The target is a YbaB/EbfC family nucleoid-associated protein from Mycolicibacterium.

Target sequence: MSGPWDAPDDQNHSELDALDRYRPEDDGFTGAQEPPEPVFSVTNSAGTVTVTAYLNGEVQQVRLSPSVVSLTERELADEISAVATCASEKARAAQYGLMSALFRMQGQDFGTIREVLELRLQLPTPEKAAASEAALIARV

Starting binder sequence: SRRREEIREFLELFFPKFVEDLQRAVEEGDDEAVDRIIGLWNLFLAAYGREEVLEAIEEDPELREDYRAFRAAERRYLRRRR

Here is the predicted structure of the unmutated complex.
């Protein structure tokens, strides 16, 4: 059993903290586990710089190929900055998608969703992030 | 902090209904909806940081109550599968 009585047992604040640290692989449905932390990568057209960002836009990794030695320090710094901006924007646009899905599940209209996400939370749209990445790749 | 205020504002907009949807999905045995709801919640935690989100919830009595209900529904679902 446990169905109707689970709620009273779970109202304890100290149990709330403990449950957040527990992964129920042994007792639960695998789909209830925390998913792998999503990451988003952007690579410049030359393939010399790749930046990976977490969903919140923070940079996880900057990866340079050996061929970057053909760039001046200034060119390399500019390229890293441009790629990192795109990676962060791509990740934050994925946040837009996540929040849009949450609001759609609630039945909110699309105009309200855009106003909150773009104006209040200042998240880039997926379209903006795609355009930025395309512009990055088109650079020579 | 500005990040925690942002988290709290967002939670106030979606989370109460999210809990109701989870409870309904568990009661109705709609496993696909349960998985979708829990999956989206885990992505929200990853996006804003588990500790920051939980602290924002802890600071708000209404969000704490909603979160307890969410966790209770989640545990009920997991136990029912066995």
């Amino acid at each position: 059993m446990s169905g109707p009585w689970d709620a009273p047992d779970d109202q304890n604040h100290s149990e709330l903290d403990a449950l957040d640290r527990y992964r129920p692989e042994d007792d639960g449905f695998t789909g209830a586990q925390e998913p792998p932390e999503p990451v988003f990568s952007v690579t410049n057209s030359a393939g010399t710089v790749t930046v990976t960002a977490y969903l919140n836009g923070e940079v996880q990794q900057v990866r340079l190929s050996p061929s970057v030695v053909s760039l001046t320090e200034r060119e390399l710094a500019d390229e890293i900055s441009a790629v990192a901006t795109c990676a962060s924007e791509k990740a934050r646009a994925a946040q837009y998608g996540l929040m849009s899905a949450l609001f759609r599940m609630q039945g909110q209209d699309f105009g309200t969703i855009r106003e909150v996400l773009e104006l209040r939370l200042q998240l880039p749209t997926p379209e903006k992030a795609a355009a930025s990445e395309a512009a990055l790749i088109a650079r020579v | 902090s500005r990040r925690r205020e942002e988290i709290r504002e967002f939670l106030e907009l979606f989370f109460p209904k999210f809990v109701e949807d989870l409870q309904r999905a568990v009661e109705e045995g709609d496993d696909e909806a349960v998985d979708r709801i829990i999956g989206l919640w885990n992505l929200f935690l990853a996006a804003y940081g588990r500790e920051e989100v939980l602290e924002a919830i802890e600071e708000d009595p209404e969000l704490r109550e909603d979160y307890r209900a969410f966790r209770a529904a989640e545990r009920r679902y997991l136990r029912r599968r066995r």

All structures, and the effect of every sequence change, are inferred from computational predictions rather than measured.

## Trial 1: positions 37 and 38

I37Y+I38A is predicted to boost binding greatly, and the variant becomes the working design. The starting binder has no reliable placement on the target. Now, from the binder's second helix, Y37 lies against target M105 while A38 meets target P24 and F29. A broad ring beside a small methyl group may let this helix settle, although neither mutation is tested alone.

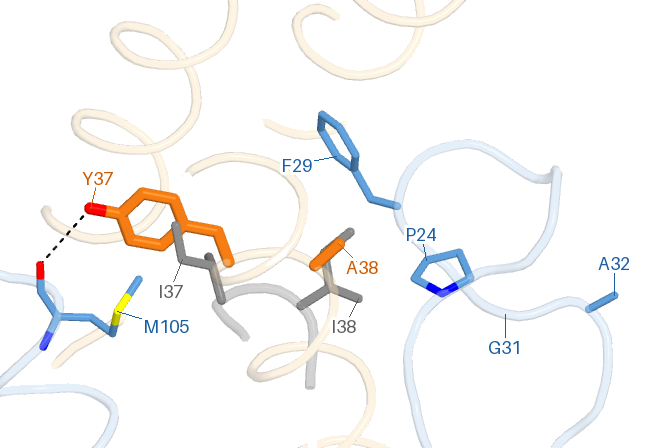
I37Y+I38A near target P24, F29 and M105, with old side chains in gray, new ones in orange and target residues in blue. In every panel, a dashed line is a polar contact in that particular model; a bond that most other predictions lack is treated as absent in the text.

## Trial 2: position 40

With L40Y, predicted binding is weaker, so the working design keeps its leucine. Both side chains touch target A101, L102 and M105, but tyrosine exchanges target L19 for L98. The binder shifts, gaining contacts through its first helix while losing the hydrogen bond from its W41 to target T30. The cost may lie in this rearrangement more than in the ring itself.

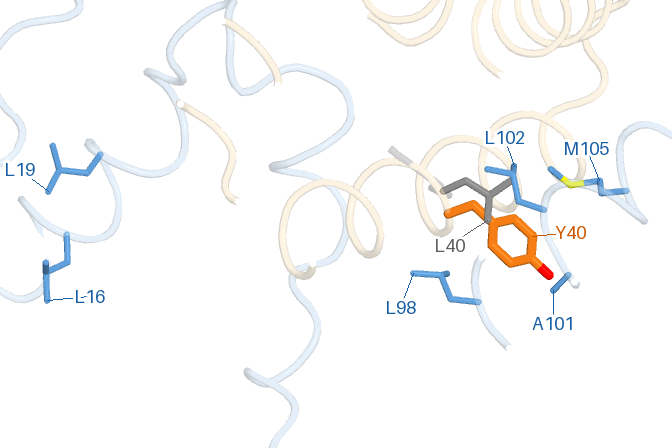
L40Y among target L19, L98, A101, L102 and M105.

## Trial 3: positions 10 and 13

F10L+L13G improves predicted binding and is carried forward. In the first helix, L10 retains the phenylalanine's contacts with target M99 and L121 but not Q95. G13 gives up leucine's packing against target F103 and L121 and makes a backbone hydrogen bond to target Q108. Removing bulk plausibly lets the helix reseat, and binder E9 now forms a salt bridge with target R120.

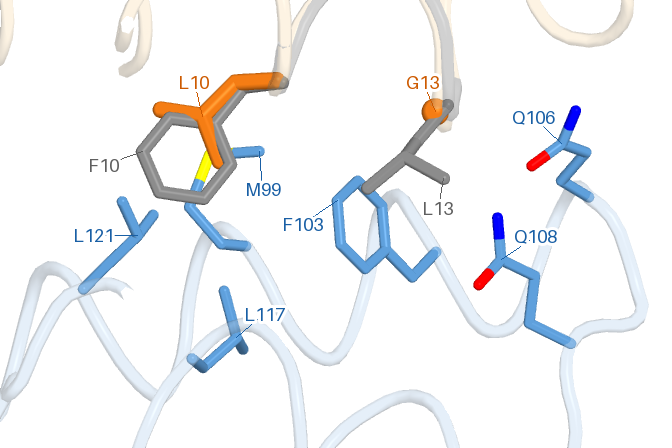
F10L+L13G near target M99, F103, Q108 and L121, with the old binder superposed on the new pose.

## Trial 4: positions 42 and 47

Predicted binding is much weaker with N42Y+A47H, and the pair is discarded. Binder N42 hydrogen-bonds to the backbone of target F29, whereas Y42 loses that bond and rests on target P24 and P35. H47 adds target L98 to alanine's partners, L55 and Q95. The binder moves and its salt bridge to target R120 breaks, suggesting that one or both larger side chains displace it.

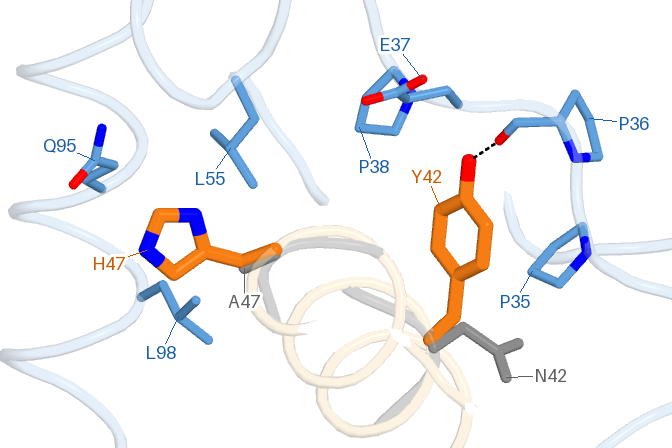
N42Y+A47H near target P35, L55, Q95 and L98, with the old binder overlaid on the new pose.

## Trial 5: position 43

L43F is predicted to diminish binding sharply and is not kept. Binder L43 sits against target P38, L55 and L98. Phenylalanine keeps P38 and L98 but reaches toward target L19 and Y22, and in the shifted pose binder A47 leaves target Q95. Since both residues are hydrophobic, this site appears to select for size and shape.

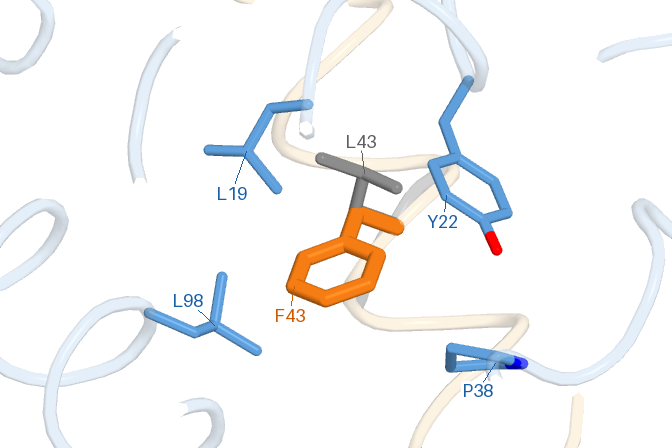
L43F among target L19, Y22, P38 and L98, with the old binder aligned to the new pose.

## Trial 6: positions 71 and 81

For R71Y+R81F, predicted binding is reduced, and both arginines stay. In the fourth helix, R71 only grazes target P24 and E25, and Y71 only grazes target Y22. Binder position 81 has no stable partner with either residue. Binder L43 and A47 lose contact with target L55 and Q95, respectively, but the mutated sites offer no clear explanation.

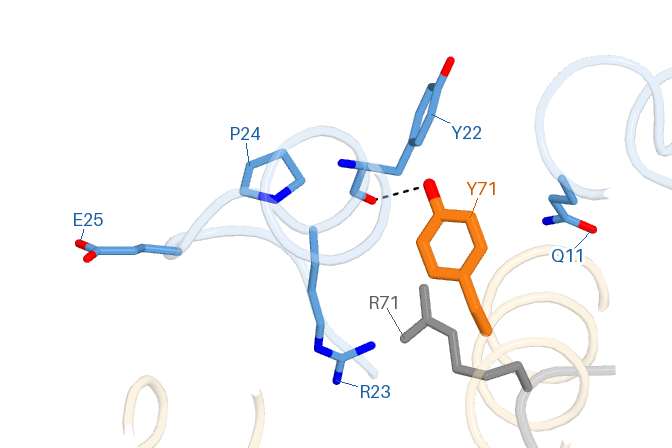
R71Y near target Y22, P24 and E25.

## Trial 7: positions 9 and 44

E9D+F44Y gives weaker predicted binding and is set aside. The shorter D9 preserves the salt bridge to target R120 but not glutamate's packing against it. Y44 adds target L102 to the phenylalanine's contact with M99, bringing a hydroxyl into nonpolar surroundings. Either change could underlie the accompanying shift, which separates binder L40 from target M105 and binder E74 from target G28.

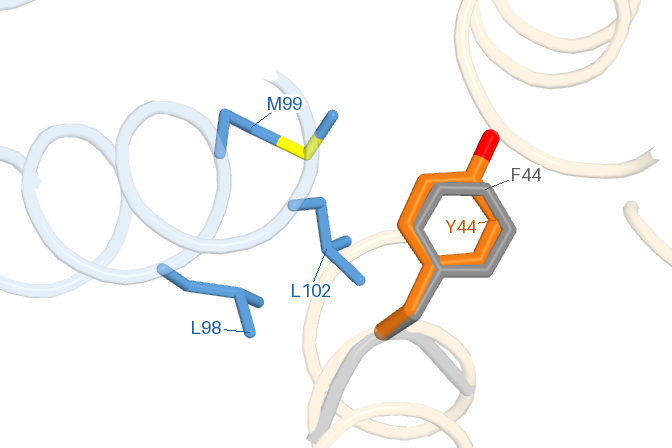
F44Y beside target L98, M99 and L102, with the old binder superposed on the new pose.

## Trial 8: position 9

Predicted binding is stronger with E9L, which enters the working design. Leucine forfeits the salt bridge but still lies along target R120, and it also reaches target V116 and L121. Binder L10 gains target F103 as well. Covering this nonpolar patch seems to be worth more than an ion pair that must compete with water.

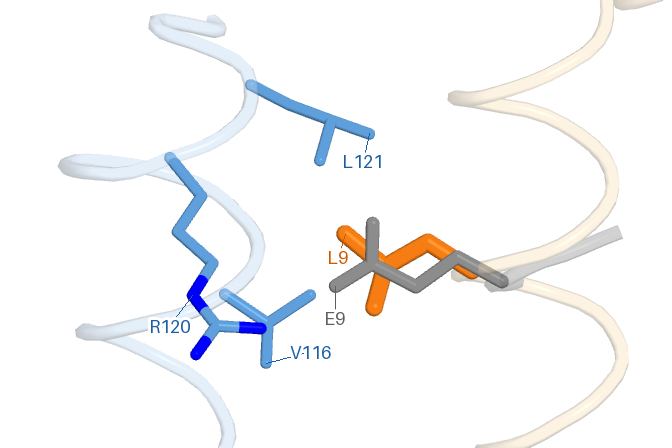
E9L against target V116, R120 and L121.

## Trial 9: positions 40 and 43

L40K+L43I greatly reduces predicted binding, and both leucines are retained. K40 still touches target L102 and M105, but places a charge beside them. Of leucine's three target partners, P38, L55 and L98, I43 keeps only L98. Both the charge and isoleucine's branching close to the backbone are plausible liabilities.

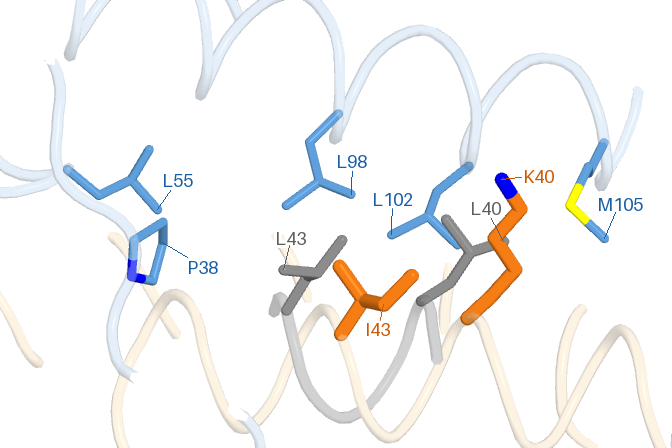
L40K+L43I with target P38, L55, L98, L102 and M105.

## Trial 10: positions 14 and 21

With F14W+D21N, predicted binding is far weaker, so neither mutation is adopted. W14 keeps the phenylalanine's packing on target M99, L102 and F103, and adds hydrogen bonds to target Q106 and the L102 backbone. N21 bonds to the backbone of Q106, a residue that D21 only brushes. However, the binder shifts, and its L9, F18 and Y37 lose target V116, L102 and M105, respectively. The new bonds apparently fail to compensate for the disturbed packing.

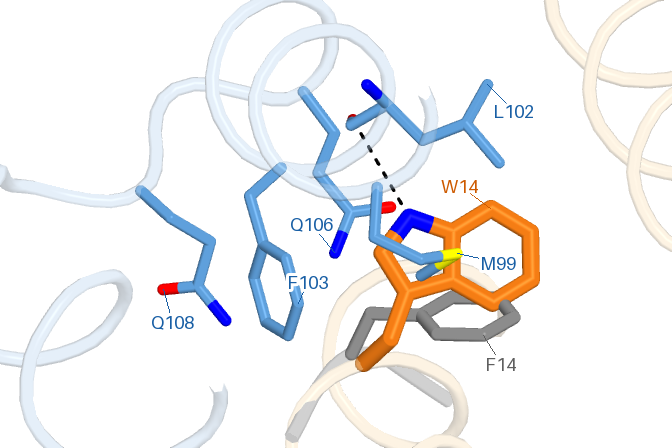
F14W near target M99, L102, F103 and Q106, with the old binder overlaid on the new pose.

## Trial 11: positions 39 and 59

G39Y+E59A leaves predicted binding essentially unchanged, and the working design stands. Y39 reaches target P35 where glycine has no lasting contact, while position 59, in the third helix, engages the target in neither form. The added contact with a proline appears to be peripheral.

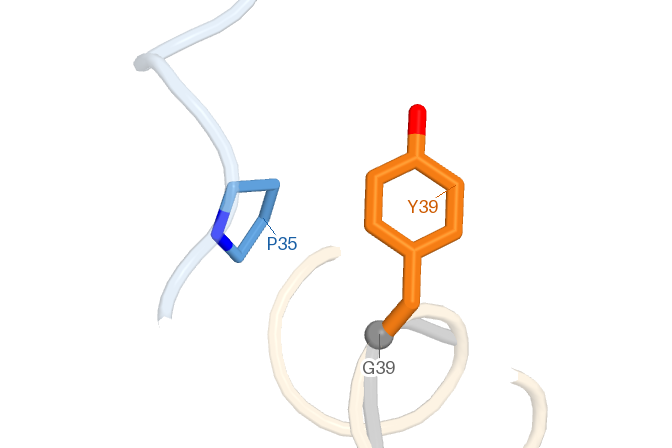
G39Y beside target P35, with the old binder aligned to the new pose.

## Trial 12: positions 39 and 40

Predicted binding is about the same with G39Y+L40Y, which is not taken forward. Y39 again meets target P35, and Y40 extends leucine's contacts with target L102 and M105 to L98 and A101. As the pose adjusts, binder L78 gains target G28 and binder R50 loses target D27. Gains and losses may roughly cancel.

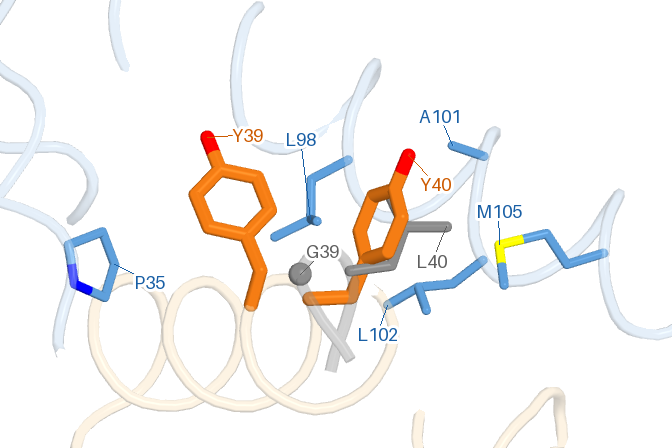
G39Y+L40Y with target P35, L98, A101, L102 and M105.

## Trial 13: positions 48 and 71

Y48W+R71L has little effect on predicted binding and is not retained. Binder Y48 hydrogen-bonds to target Q95 and touches M99, whereas W48 packs against target Q95 and L121. L71 loses the salt bridge that R71 now makes with target D27. These polar interactions may be dispensable, or the tryptophan's packing may offset their loss.

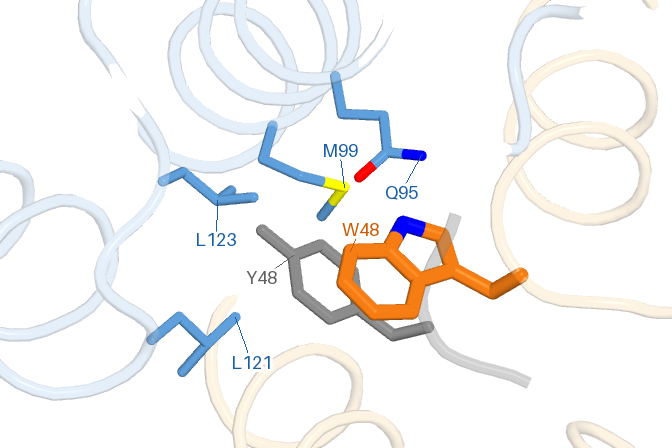
Y48W among target Q95, M99 and L121.

## Trial 14: positions 10 and 77

L10Y+Y77L is predicted to diminish binding severely and is dropped. In the working design, L10 nestles among target M99, F103 and L121, and Y77 lies against target F29. The variant cannot be placed with confidence, so its contacts are unknown. Crowding at position 10 or loss of the ring at position 77 could be responsible.

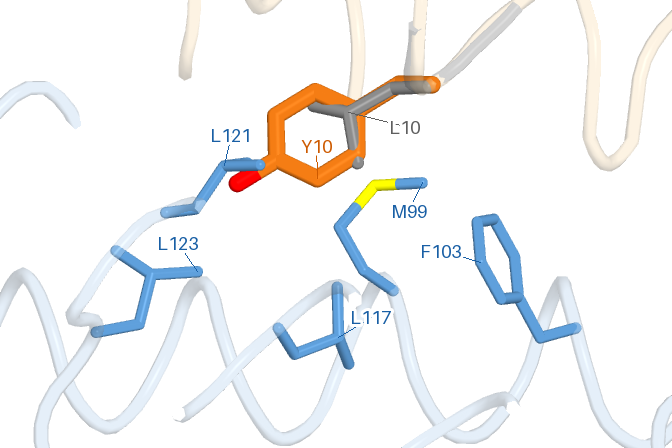
L10Y near target M99, F103 and L121, with the variant superposed on the earlier design's pose.

## Trial 15: position 18

F18R makes predicted binding much weaker, and the phenylalanine stays. Binder F18 rests on target L102 and forms a backbone hydrogen bond to target Q106. With arginine, no reliable pose emerges. A flexible, charged side chain is probably a poor substitute for a ring covering this leucine, and it may also unsettle the binder's own packing.

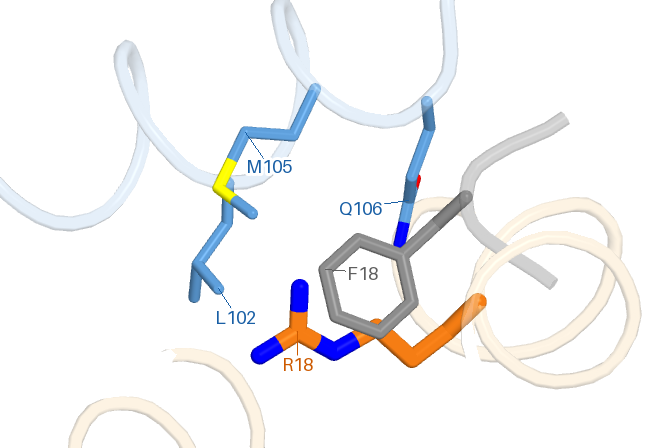
F18R near target L102, M105 and Q106.

## Trial 16: positions 17 and 40

Predicted binding is improved by K17G+L40Y, and this variant becomes the working design. Y40 spans target L98, A101, L102 and M105, of which leucine reaches only the last two. G17 largely gives up lysine's contact with target Q106, which now hydrogen-bonds to binder D21. Because L40Y brings no predicted gain in trials 2 and 12, its value seems to depend on context. Removing the lysine may help accommodate it, or may supply the benefit directly.

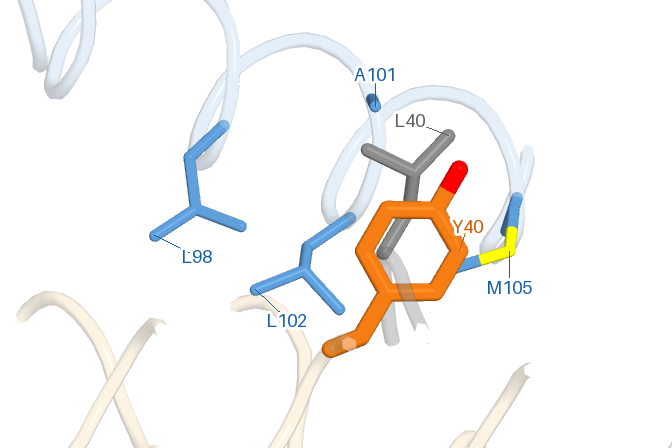
L40Y against target L98, A101, L102 and M105.

## Trial 17: positions 18 and 74

F18R+E74Q sharply reduces predicted binding and is rejected. Before the change, F18 covers target L102, while E74 packs against target G28 and F29 and hydrogen-bonds to the F29 backbone. Afterwards, the binder's placement is uncertain. F18R alone has the same effect in trial 15, so little can be concluded about E74Q.

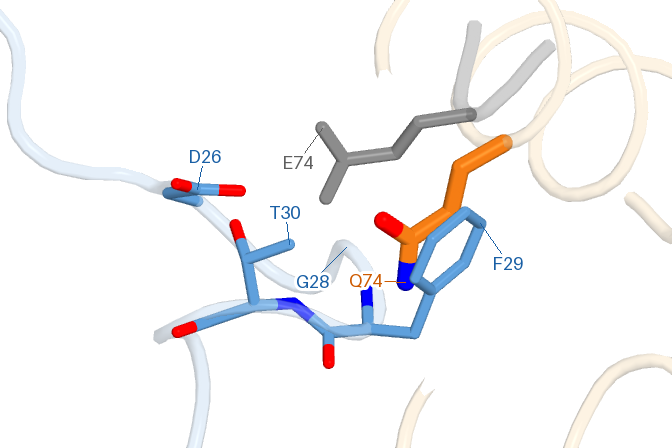
E74Q near target G28, F29 and T30, with the variant overlaid on the earlier design's pose.

## Trial 18: positions 14 and 34

With F14I+V34T, predicted binding is far weaker, and the working design is unaltered. I14 touches the same target residues as phenylalanine, M99, L102 and F103, and T34 touches target F29 as valine does. Yet the pose shifts, and binder G13 loses its backbone hydrogen bond to target Q108. Isoleucine may fill the space less well, or threonine's hydroxyl may be unwelcome beside F29.

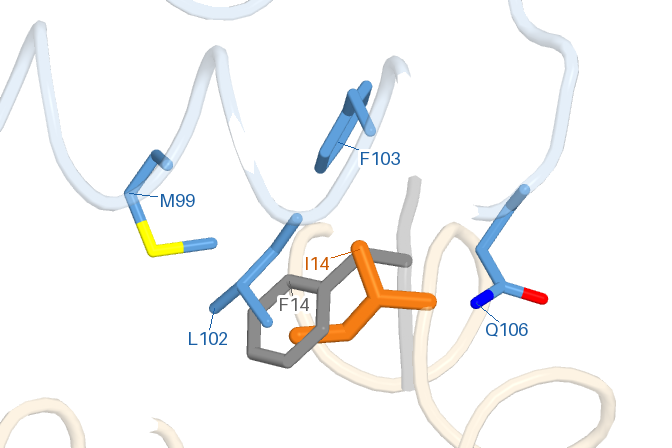
F14I among target M99, L102 and F103.

## Trial 19: positions 40 and 43

Y40F+L43E is predicted to diminish binding greatly and is not kept. F40 retains target A101, L102 and M105 but loses the tyrosine's contact with L98. E43 abandons target P38 and only skims L98, and the binder shifts. A carboxylate at this nonpolar site is the likelier cause, although the two mutations are not separated.

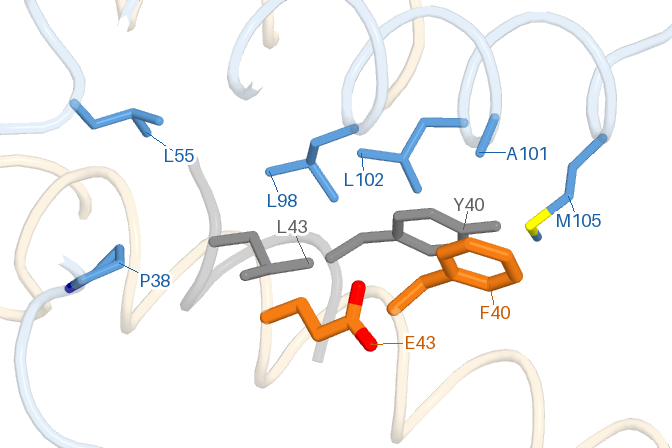
Y40F+L43E with target P38, L98, A101, L102 and M105.

## The final design and the target's preferences

The best design overall comes from trial 16 and carries E9L+F10L+L13G+K17G+I37Y+I38A+L40Y. Its predicted binding is far stronger than that of the starting binder, and its interface is modelled with confidence.

Final binder sequence: SRRREEIRLLLEGFFPGFVEDLQRAVEEGDDEAVDRYAGYWNLFLAAYGREEVLEAIEEDPELREDYRAFRAAERRYLRRRR

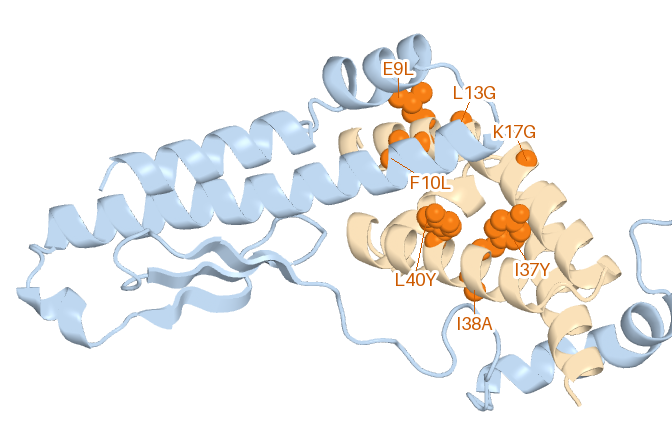
The final complex, with the target in pale blue, the binder in pale orange and side chains that differ from the start as orange spheres.

The predictions favor closely fitted nonpolar side chains along the target's helical surface from L98 to M105, extending to V116 and L121. On the binder's first helix, this means leucine at positions 9 and 10 and phenylalanine at 14 and 18, with glycine at 13 and 17 where the helix passes target Q108 and Q106. On the second helix, Y37 covers target M105, F44 covers target M99 and a small A47 fits against target L55 and Q95. Position 40 takes leucine or, alongside G17, tyrosine. Position 43 favors leucine, as every variant that replaces it has much weaker predicted binding.

The other anchor is target F29, a loop residue surrounded by binder L22, V34, A38, F70, E74 and Y77. Hydrogen bonds from binder G13, D21, Y48 and E74 supplement the packing, although their individual worth is not established.

The predictions disfavor arginine at binder position 18 and phenylalanine at 43 and, less certainly because those mutations come in pairs, charge at 40 or 43 and larger rings at 10 or 14. Additional hydrogen bonds or peripheral contacts are not expected to help if they come at the expense of the central hydrophobic fit.